# Nanobody against a barstar-domain protein: what each swap did at the interface

Target, a barstar (barnase inhibitor) domain-containing protein from Pseudomonadota: MNFRYLNERPHVFLDEVFFVQVDPGITDKTDLFNFYYRAMWFPGYFGFNWDAMYDFLCDISWIKKRRILIIHNGLPGMEVNDMGKYFSVLNDVCDSWNGKNHSLHDFQVYFDFTDKDVVEKFIVRK

Starting nanobody (VHH), the first current lead: QVQLQESGGGLVQPGGSLRLSCAASGSISSLVQIGWYRQAPGKQREQVATILKVGIELYADSVKGRFTISRDNAKNTVYLQMNSLKPEDTAVYYCNAVRWIKGGYTEESWGQGTQVTVSS

A model of the two together, with the target as the first chain:
């Protein structure tokens, strides 16, 4: 399982981490793509689609911090198909980073523990 | 806009302790994050400790093991317990809070700061 579920308060050092807190108020994919574009400093040639999001999250060469934390305190309220694509992209990105030798980043995705069953249902469907 | 008021700064000897408080004008449990920055004379402001909505605590390497951030949601107050203080910790300490606004943007709020001086 590529996702972590928070039920404790880990201590993290600022010099080692770049973190993104995903806005649970997001309700459509356009807002999600714009959120990531701003929050992760995506280069200006970002295409604002799921393939581009996968490609850019597998790259992250413009960020120097080794640890990349994507944190969800609550889930975006997008339609079912877009929620499924979002979780699938994040899962595939985690697989990509975990499969690399000498990777530039540790890429970690966190959800609230109360969302575990919902998130896992989307992943199991595929 | 969240209003923030710091307190608890002062003069302390090396090895001593201080506890800073930051009182917020509204609920802190809904903030994206709340925490502390500091700025020493002639230096850039740096993040010291921050607690995220989800409860993750982030610390600068320079304060590892010496400072502890905590919050009291009922009092809308965040604390910075500073132990084993060093002259290098001398700075104005600022409370900082971040909240979501529409469209996935954020809004930062800053306190006026409280002076911490660590000197013999």
């Amino acid at each position: 399982m590529n996702f972590r579920y928070l039920n404790e308060r880990p201590h993290v050092f600022l010099d080692e981490v770049f973190f993104v807190q995903v806005d649970p108020g997001i309700t459509d994919k356009t807002d999600l793509f714009n959120f990531y574009y701003r929050a992760m400093w995506f280069p200006g040639y970002f295409g604002f689609n799921w393939d581009a999001m996968y490609d850019f999250l597998c790259d992250i060469s413009w960020i120097k911090k080794r640890r990349i934390l994507i944190i969800h305190n609550g889930l975006p309220g997008m339609e079912v198909n877009d929620m499924g694509k979002y979780f699938s992209v994040l899962n595939d990105v985690c697989d990509s980073w975990n499969g690399k030798n000498h990777s530039l980043h540790d890429f970690q995705v966190y959800f609230d523990f109360t969302d575990k069953d919902v998130v896992e249902k989307f992943i199991v469907r595929k | 806009q969240v209003q923030l008021q710091e307190s608890g700064g002062g003069l302390v000897q090396p090895g001593g302790s201080l506890r800073l408080s930051c009182a917020a004008s509204g609920s802190i449990s809904s903030l994206v994050q709340i925490g502390w920055y500091r700025q020493a004379p002639g230096k850039q402001r740096e993040q010291v400790a921050t607690i995220l909505k989800v409860g993750i605590e982030l610390y600068a390497d320079s304060v590892k093991g010496r400072f502890t951030i905590s919050r009291d949601n009922a009092k809308n107050t965040v604390y910075l317990q500073m132990n084993s203080l060093k002259p290098e910790d001398t700075a104005v300490y600022y409370c900082n809070a971040v909240r979501w606004i529409k469209g996935g943007y954020t809004e930062e709020s800053w306190g006026q700061g409280t002076q911490v001086t660590v000197s013999s």

Barstar itself is best known as the inhibitor of the ribonuclease barnase. Everything below, poses and outcomes alike, is what a model predicted; nothing here was measured in an experiment. Residues are numbered sequentially along each chain shown, not by an antibody scheme.

The site on the target mixed greasy and charged ground. Its strands and loops supplied a hydrophobic stretch (Leu6, Pro10, Val12, Phe13, Leu14, Phe19, Ile71), bordered by polar Gln21 and Asn73. Charges sat around it: Arg9 and Asp15 on one side, Asp23 and Arg38 on the other.

In the starting pose, the nanobody's CDR2 covered most of the hydrophobic stretch. Leu52, Val54, Ile56 and Leu58 lay against it, Glu57 formed a salt bridge with the target's Arg9, and the backbones of Glu57 and Tyr59 bonded to the target's backbone. From CDR1, Val32 and Gln33 met the target's Gln21. In CDR3, Trp100 rested on the target's Gln21, Val22, Asp23, Pro24 and Phe35, while Gly103 and Tyr105 engaged its Arg38.

## 1. Ile56→Lys / Tyr59→Phe

This candidate was predicted to bind far more weakly than the starting design, which remained the current lead. Ile56, in CDR2, had sat among the target's Leu6, Pro10, Val12 and Ile71; Tyr59 had touched its His11 and Phe13 and paired backbones with Val12 and Leu14. With both swaps in place, the model could not settle on a binding pose. A charged lysine facing that greasy cluster is a likely contributor, though the two swaps were not tested apart.

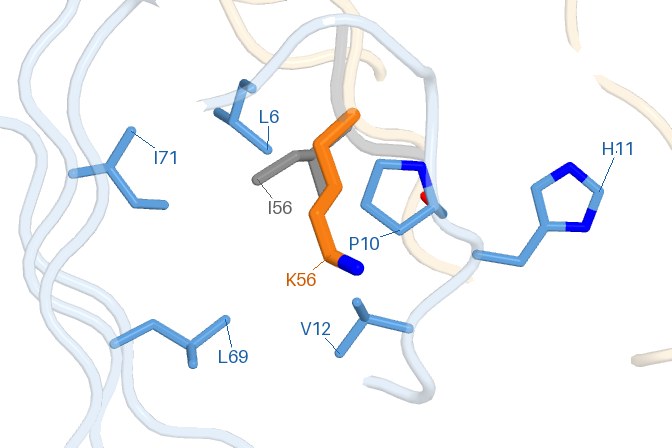
Ile56→Lys laid onto the earlier design's pose, old side chain gray and new one orange, with the target's Leu6, Pro10, Val12 and Ile71 among the residues in blue. In every panel, a dashed line is a polar contact in that particular model; some don't hold up in repeat predictions, and the text doesn't count them.

## 2. Leu58→Tyr / Ile101→Thr

Predicted affinity was much lower, and the starting design stayed in front. Leu58 of CDR2 had filled a space beside the target's Val12, Leu14 and Phe19, whereas Ile101 of CDR3 had only grazed its Asp23. The variant gave no pose the model trusted. Tyrosine is bulkier than leucine and carries a polar hydroxyl, so it may have suited the space at 58 poorly; the share owed to Thr101 is unknown.

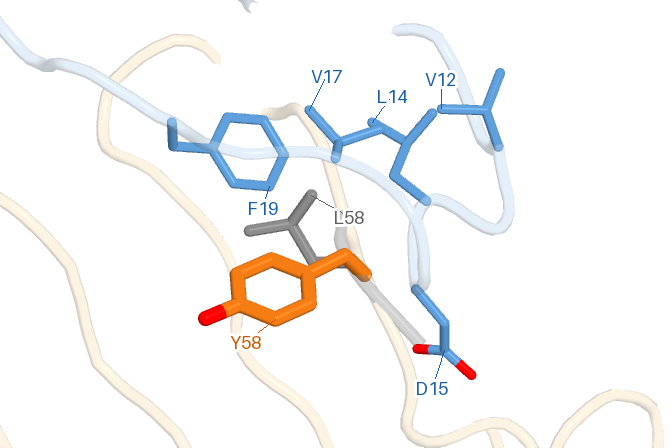
Leu58→Tyr beside the target's Val12, Leu14 and Phe19.

## 3. Gly55→Phe / Leu58→Ser / Tyr105→Ile

By the model, this triple swap was far less likely to bind than the current lead, still the starting design. Before it, Gly55 had only brushed the target's Arg9, Leu58 had lain on Val12, Leu14 and Phe19, and Tyr105 of CDR3 had covered Arg38. Afterwards no reliable placement emerged. Serine is small and polar, so it would be expected to leave the hydrophobic surface under position 58 poorly covered, but three changes at once prevent any firm assignment.

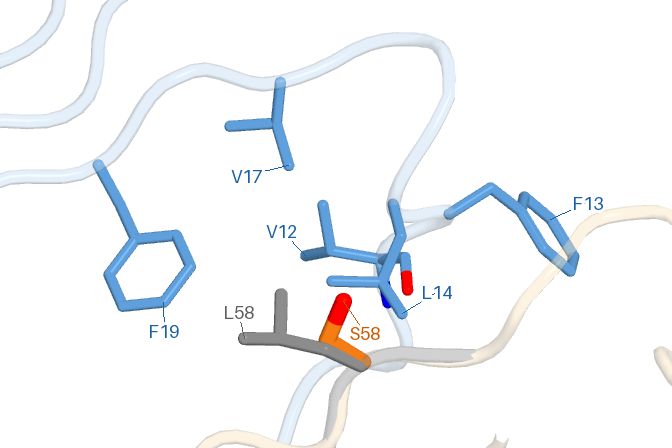
Leu58→Ser laid onto the earlier design's pose, near the target's Val12, Leu14 and Phe19.

## 4. Gly104→Glu

Alone in its candidate, this swap was predicted to weaken binding, and the starting design was kept. Gly104, in CDR3, had made only marginal contact with the target's Asp23, Phe35 and Arg38. With glutamate there, the model no longer gave a dependable pose. Arg38 might have welcomed a negative charge, but Asp23 is also close by, and repulsion between the two acids is a plausible reason for the loss.

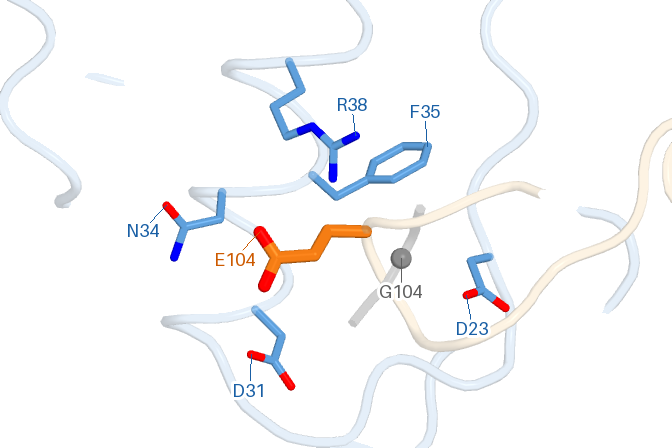
Gly104→Glu with the target's Asp23, Phe35 and Arg38 nearby.

## 5. Trp100→Phe

Predicted affinity increased, and this single swap became the current lead. Phe100 kept the tryptophan's contacts with the target's Gln21, Val22, Asp23 and Pro24 but gave up the one with Phe35. Elsewhere, Asp61 gained a backbone hydrogen bond to the target's Asp15, while Glu57 lost its salt bridge with Arg9 and its backbone pairing with Pro10, and Ile56 lost touch with Val12. On paper that is more lost than gained, so the contacts do not explain the improvement. A smaller aromatic ring may simply have fitted better.

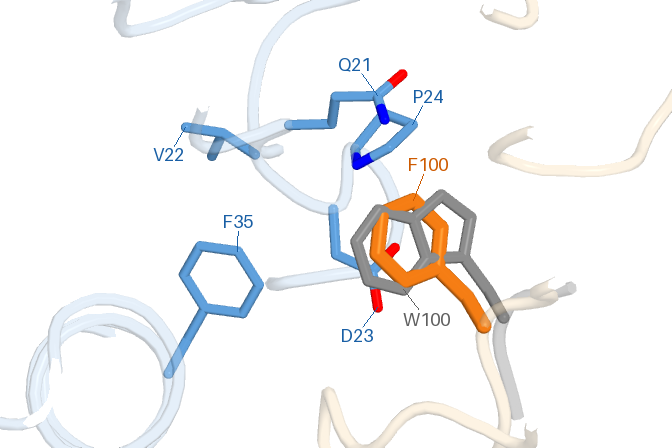
Trp100→Phe against the target's Gln21, Val22, Asp23, Pro24 and Phe35.

## 6. Val32→Asp / Gly55→Trp

The model expected this candidate to bind far less well than the Phe100 design, which stayed the current lead. In CDR1, Val32 had rested on the target's Gln21; Asp32 held that residue only through a backbone hydrogen bond. Trp55 now lay against the target's Arg9, and Glu57 recovered its backbone bond to Pro10. The added contacts did not rescue the prediction. Putting a charge where a hydrophobic side chain had been is one possible cost, but Trp55 may have contributed as well.

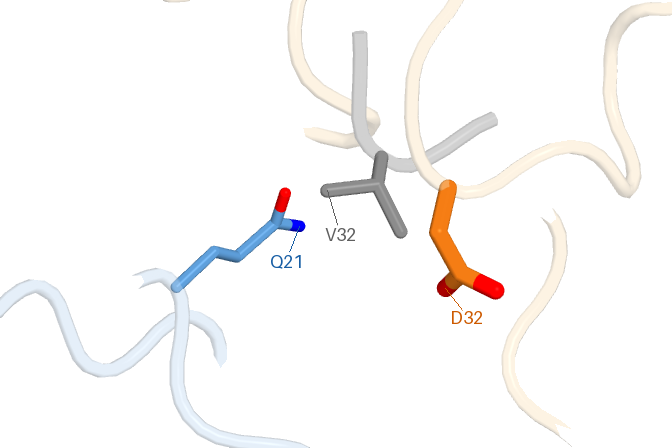
Val32→Asp beside the target's Gln21.

## 7. Leu58→Asn / Tyr105→Lys

Binding was predicted to be much weaker, and the Phe100 design was retained. Leu58 had covered the target's Val12, Leu14 and Phe19, and Tyr105 had lain on its Arg38. Neither new side chain could be placed with confidence. Both swaps look unfavorable on simple grounds: asparagine is polar against a hydrophobic patch, and lysine brings a positive charge towards an arginine. Which mattered more cannot be told from this pair.

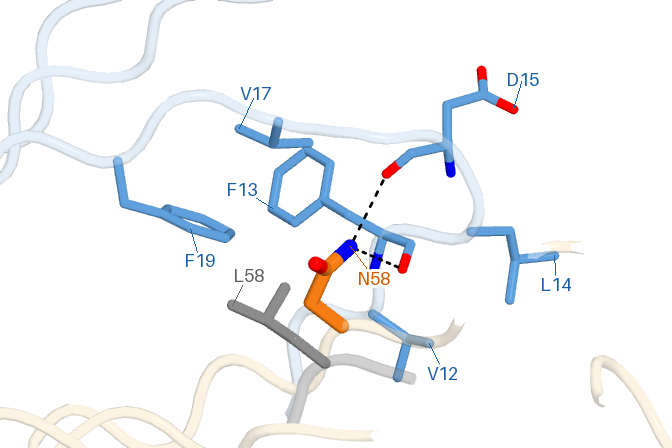
Leu58→Asn near the target's Val12, Leu14 and Phe19.

## 8. Gly103→Ser / Gly104→Tyr

This pair was less likely to bind, by the model, than the Phe100 design, so the lead did not change. Gly103 had offered a backbone hydrogen bond to the target's Arg38, and Ser103 made no lasting contact. Tyr104 did find new neighbors in the target's Asp31, Asn34 and Phe35, and Val32 gained a backbone bond to Gln21, but Phe100 came away from that same Gln21. One reading is that the bulk of tyrosine shifted the CDR3 loop, at the expense of contacts already in place.

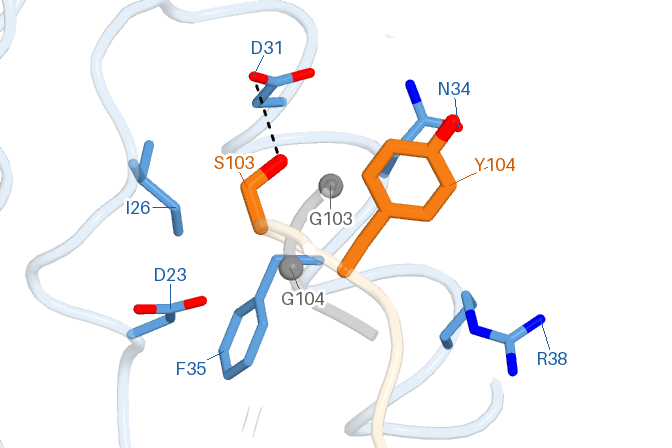
Gly104→Tyr and Gly103→Ser, with the target's Asp31, Asn34, Phe35 and Arg38.

## 9. Leu52→Tyr / Ile56→Phe

Predicted affinity fell sharply, leaving the Phe100 design as the current lead. Both positions belong to CDR2: Leu52 had touched the target's Phe19 and Gln21, and Ile56 its Pro10. The model found no convincing pose for the double variant. Since both replacements are larger and aromatic, crowding is a reasonable suspicion, although the pair does not show which of the two, if either, was decisive.

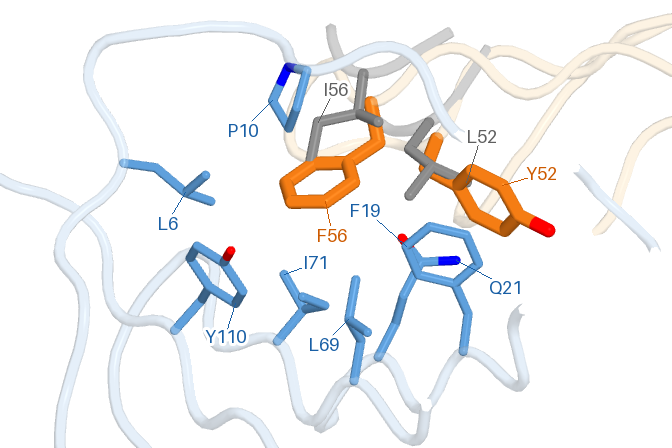
Ile56→Phe and Leu52→Tyr, with the target's Pro10, Phe19 and Gln21 among the residues drawn.

## 10. Ile56→Leu / Tyr105→Trp

These two swaps together were predicted to strengthen binding, and the design carrying them with Phe100 took over as the current lead. The contacts barely moved: Leu56 lay on the target's Pro10 as isoleucine had, and Trp105 covered Arg38 as tyrosine had. The list of contacts therefore does not account for the gain. Tryptophan's larger aromatic surface over the positively charged Arg38 might have helped, but Leu56 arrived at the same time and may deserve some of the credit.

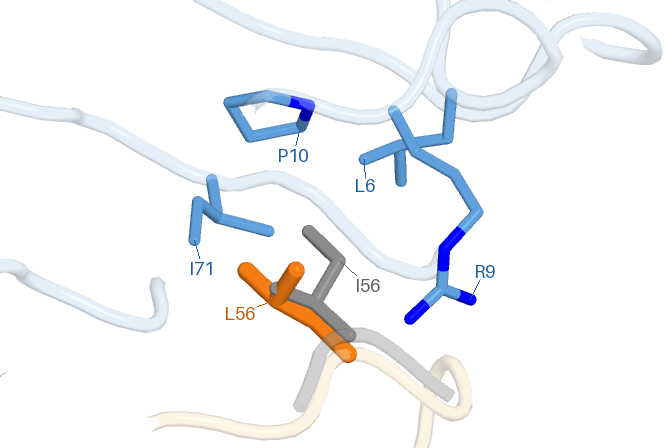
Ile56→Leu beside the target's Leu6, Arg9, Pro10 and Ile71.

## 11. Gly55→Asn / Tyr59→Phe / Phe100→Thr

The triple variant was predicted to bind far more weakly, and the Leu56/Trp105 design held its place. Gly55 had hardly met the target's Arg9, Tyr59 had paired backbones with Leu14, and Phe100 had lain across Gln21, Val22, Asp23 and Pro24. None of these contacts survived in a pose the model could trust. Losing the aromatic ring at 100 for a small, polar threonine is the most obvious candidate for the harm, but it was not isolated.

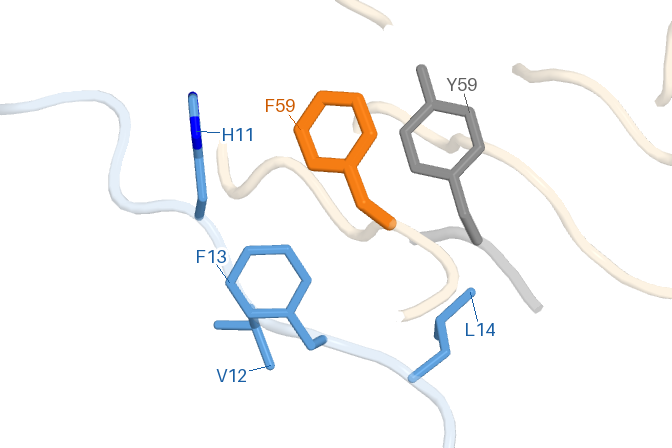
Tyr59→Phe near the target's His11, Val12, Phe13 and Leu14.

## 12. Leu56→His / Phe100→Val

Again the forecast was much lower affinity, with no change of lead. Leu56 had been in contact with the target's Pro10, and Phe100 with its Gln21, Val22, Asp23 and Pro24. The model lost its confident placement of the binder. Valine is hydrophobic but has neither the size nor the ring of phenylalanine, which may have left the CDR3 contact thin; polar histidine at 56 could equally have played a part.

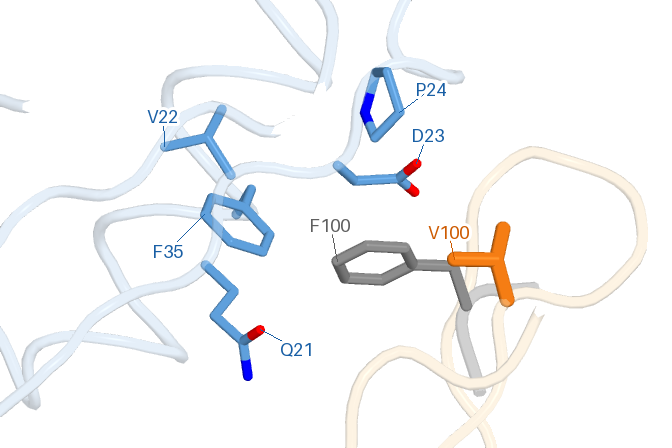
Phe100→Val laid onto the earlier design's pose, with the target's Gln21, Val22, Asp23, Pro24 and Phe35.

## 13. Gly55→Ile / Ile101→Leu

The model put this candidate level with the current lead, so the Leu56/Trp105 design was kept. At 55, a faint contact with the target's Arg9 became a backbone hydrogen bond to it. Leu101 grazed the target's Asp23 just as isoleucine had, and Asp61 picked up a contact with Phe13. These small gains brought no predicted benefit, and the contacts do not say why.

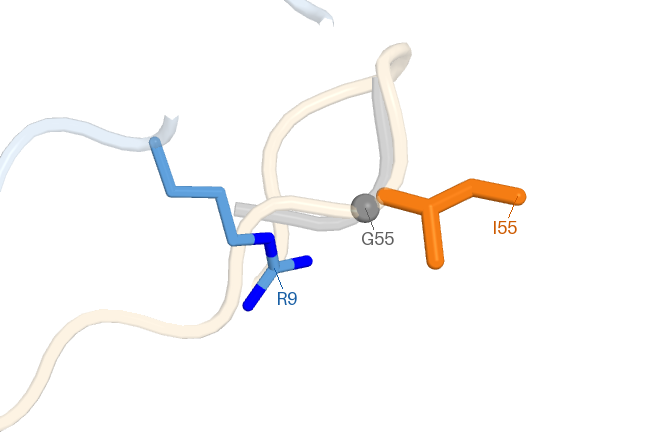
Gly55→Ile next to the target's Arg9.

## 14. Lys53→Gln / Tyr59→Val

Predicted affinity was higher, and this design became the current lead. Gln53 stayed at the fringe of the target's Gln21 and Asn73, as lysine had, and Val59 preserved the backbone pairing with Leu14. Because that pairing comes from the backbone, it could outlast the change of side chain. Nothing in the contacts accounts for the improvement, and the two swaps cannot be credited separately.

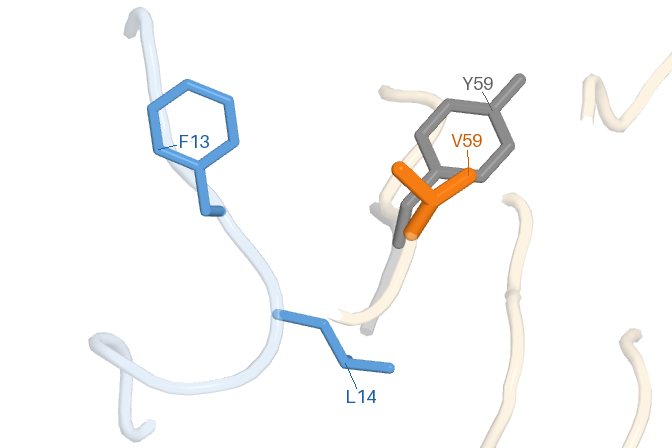
Tyr59→Val beside the target's Phe13 and Leu14.

## 15. Val32→Ile / Ile34→Val / Gly104→Ser

This trio was predicted to strengthen binding and was carried forward as the current lead. Ile32 kept its backbone hydrogen bond to the target's Gln21, and position 34 made no steady contact before or after. The clearest change was at 104, where serine gained a hydrogen bond to Asp23 and retained the backbone bond to Arg38. Gln53 now bonded to Asn73, Val59 reached Phe13, and Phe100 traded Gln21 for Phe35. A small polar side chain suits a spot beside an aspartate, though the trio was tested only as a set.

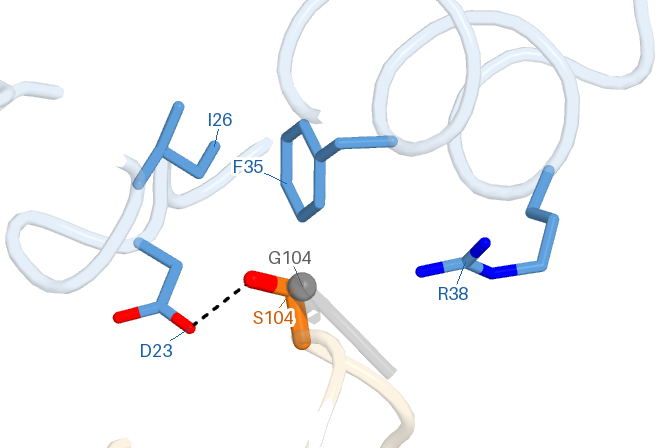
Gly104→Ser with the target's Asp23, Phe35 and Arg38.

## 16. Leu52→Arg / Glu57→Asp

The pair was far less likely to bind, by the model, and the Ser104 design remained the current lead. Leu52 had nestled against the target's Phe19 and Gln21; Glu57 by this stage only skimmed Val12. No trustworthy pose came back. A positive charge placed against Phe19 is the likelier problem, since position 57 had little contact to lose, but that remains an inference.

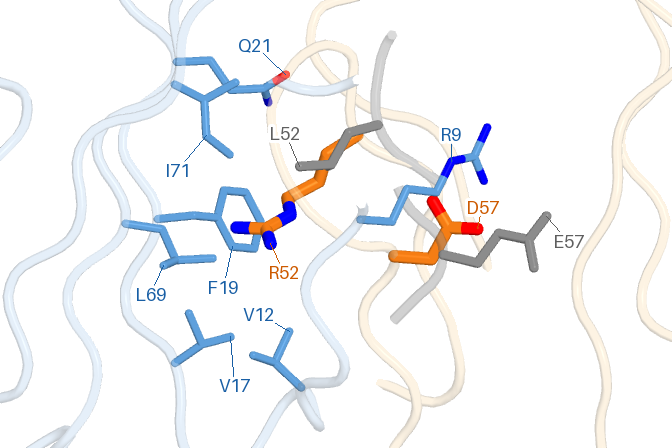
Leu52→Arg and Glu57→Asp laid onto the earlier design's pose, with the target's Arg9, Val12, Phe19 and Gln21 among the residues drawn.

## 17. Gly55→Ser / Phe100→Leu

Predicted binding dropped steeply, and the Ser104 design was kept. Phe100 had touched the target's Val22, Asp23 and Phe35, of which Leu100 held only Asp23. Ser55 lost the backbone bond to Arg9, Gly103 lost its own to Arg38, and Ser104 lost its hydrogen bond to Asp23 while moving against Arg38 and Ala39. Leucine is greasy but not aromatic, which may be why it covered less here, though Ser55 came with it.

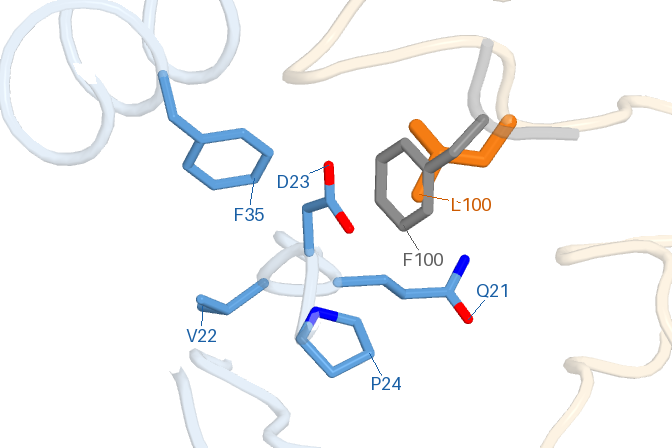
Phe100→Leu with the target's Val22, Asp23 and Phe35 among the residues drawn.

## 18. Leu52→Met / Leu58→Met

Even this mild-looking pair was predicted to weaken binding greatly, so the lead was unchanged. Met58 kept all of leucine's contacts with the target's Val12, Leu14 and Phe19. Met52 held Phe19 but exchanged Gln21 for Ile71. Around them, Gln33 lost its hydrogen bond to Gln21, and Gln53 switched its bond from Asn73 to Gln21. Methionine is more flexible than leucine, which may have carried a cost, but the contacts alone do not explain so large a fall.

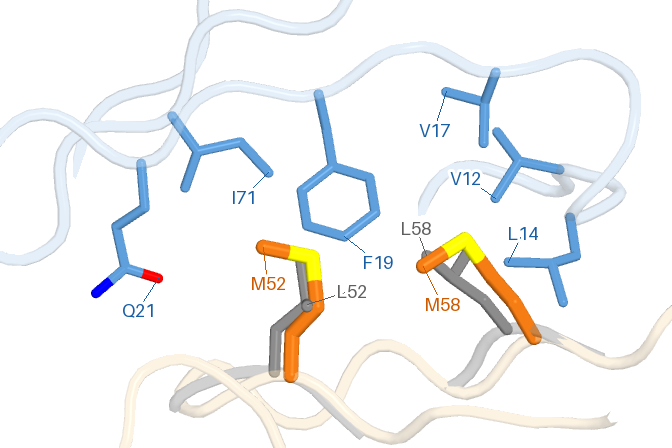
Leu58→Met and Leu52→Met around the target's Val12, Leu14, Phe19, Gln21 and Ile71.

## The best design

The overall best was the design from candidate 15, predicted to bind far better than the starting nanobody. It combined Ile32, Val34, Gln53, Leu56, Val59, Phe100, Ser104 and Trp105, and the model was confident of its interface.

Final nanobody: QVQLQESGGGLVQPGGSLRLSCAASGSISSLIQVGWYRQAPGKQREQVATILQVGLELVADSVKGRFTISRDNAKNTVYLQMNSLKPEDTAVYYCNAVRFIKGSWTEESWGQGTQVTVSS

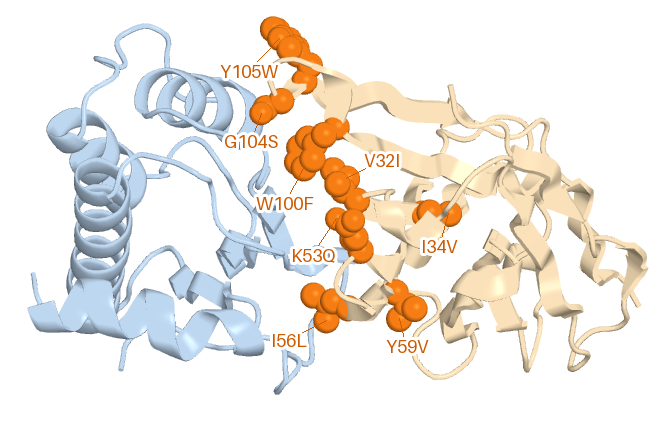
The whole final complex, target in pale blue and binder in pale orange, with the side chains that differ from the start shown as orange spheres.

## What this target wants from a binder

The predictions favor a CDR2 that stays hydrophobic and moderate in size. Leucine at 52 and 58, against the target's Val12, Leu14 and Phe19, was never improved on: tyrosine and methionine failed at both positions, as did arginine at 52 and serine or asparagine at 58, though always alongside another swap. At 56, near Pro10, isoleucine and leucine both served, while lysine, histidine and phenylalanine appeared only in losing sets.

In CDR3, position 100 favored phenylalanine. Its advantage over tryptophan was shown in isolation; threonine, valine and leucine all fell in mixed sets. Position 105 seems to want an aromatic side chain over the target's Arg38, with tryptophan in the best design and lysine or isoleucine in poor ones. Position 104 should stay small: glutamate hurt on its own, tyrosine sat in a weaker pair, and serine, beside Asp23, belonged to a winning trio.

Elsewhere the evidence is thinner. Valine or isoleucine suited 32, next to Gln21, and the only charged replacement there came in a losing pair. Valine at 59 was part of a gain, whereas phenylalanine there appeared in two failures that other swaps could explain. Glycine at 55 is the safe choice, since isoleucine was merely tolerated. The broad advice is to avoid charge or excess bulk on the hydrophobic stretch, avoid acids near Asp23, and keep an aromatic ring at 100.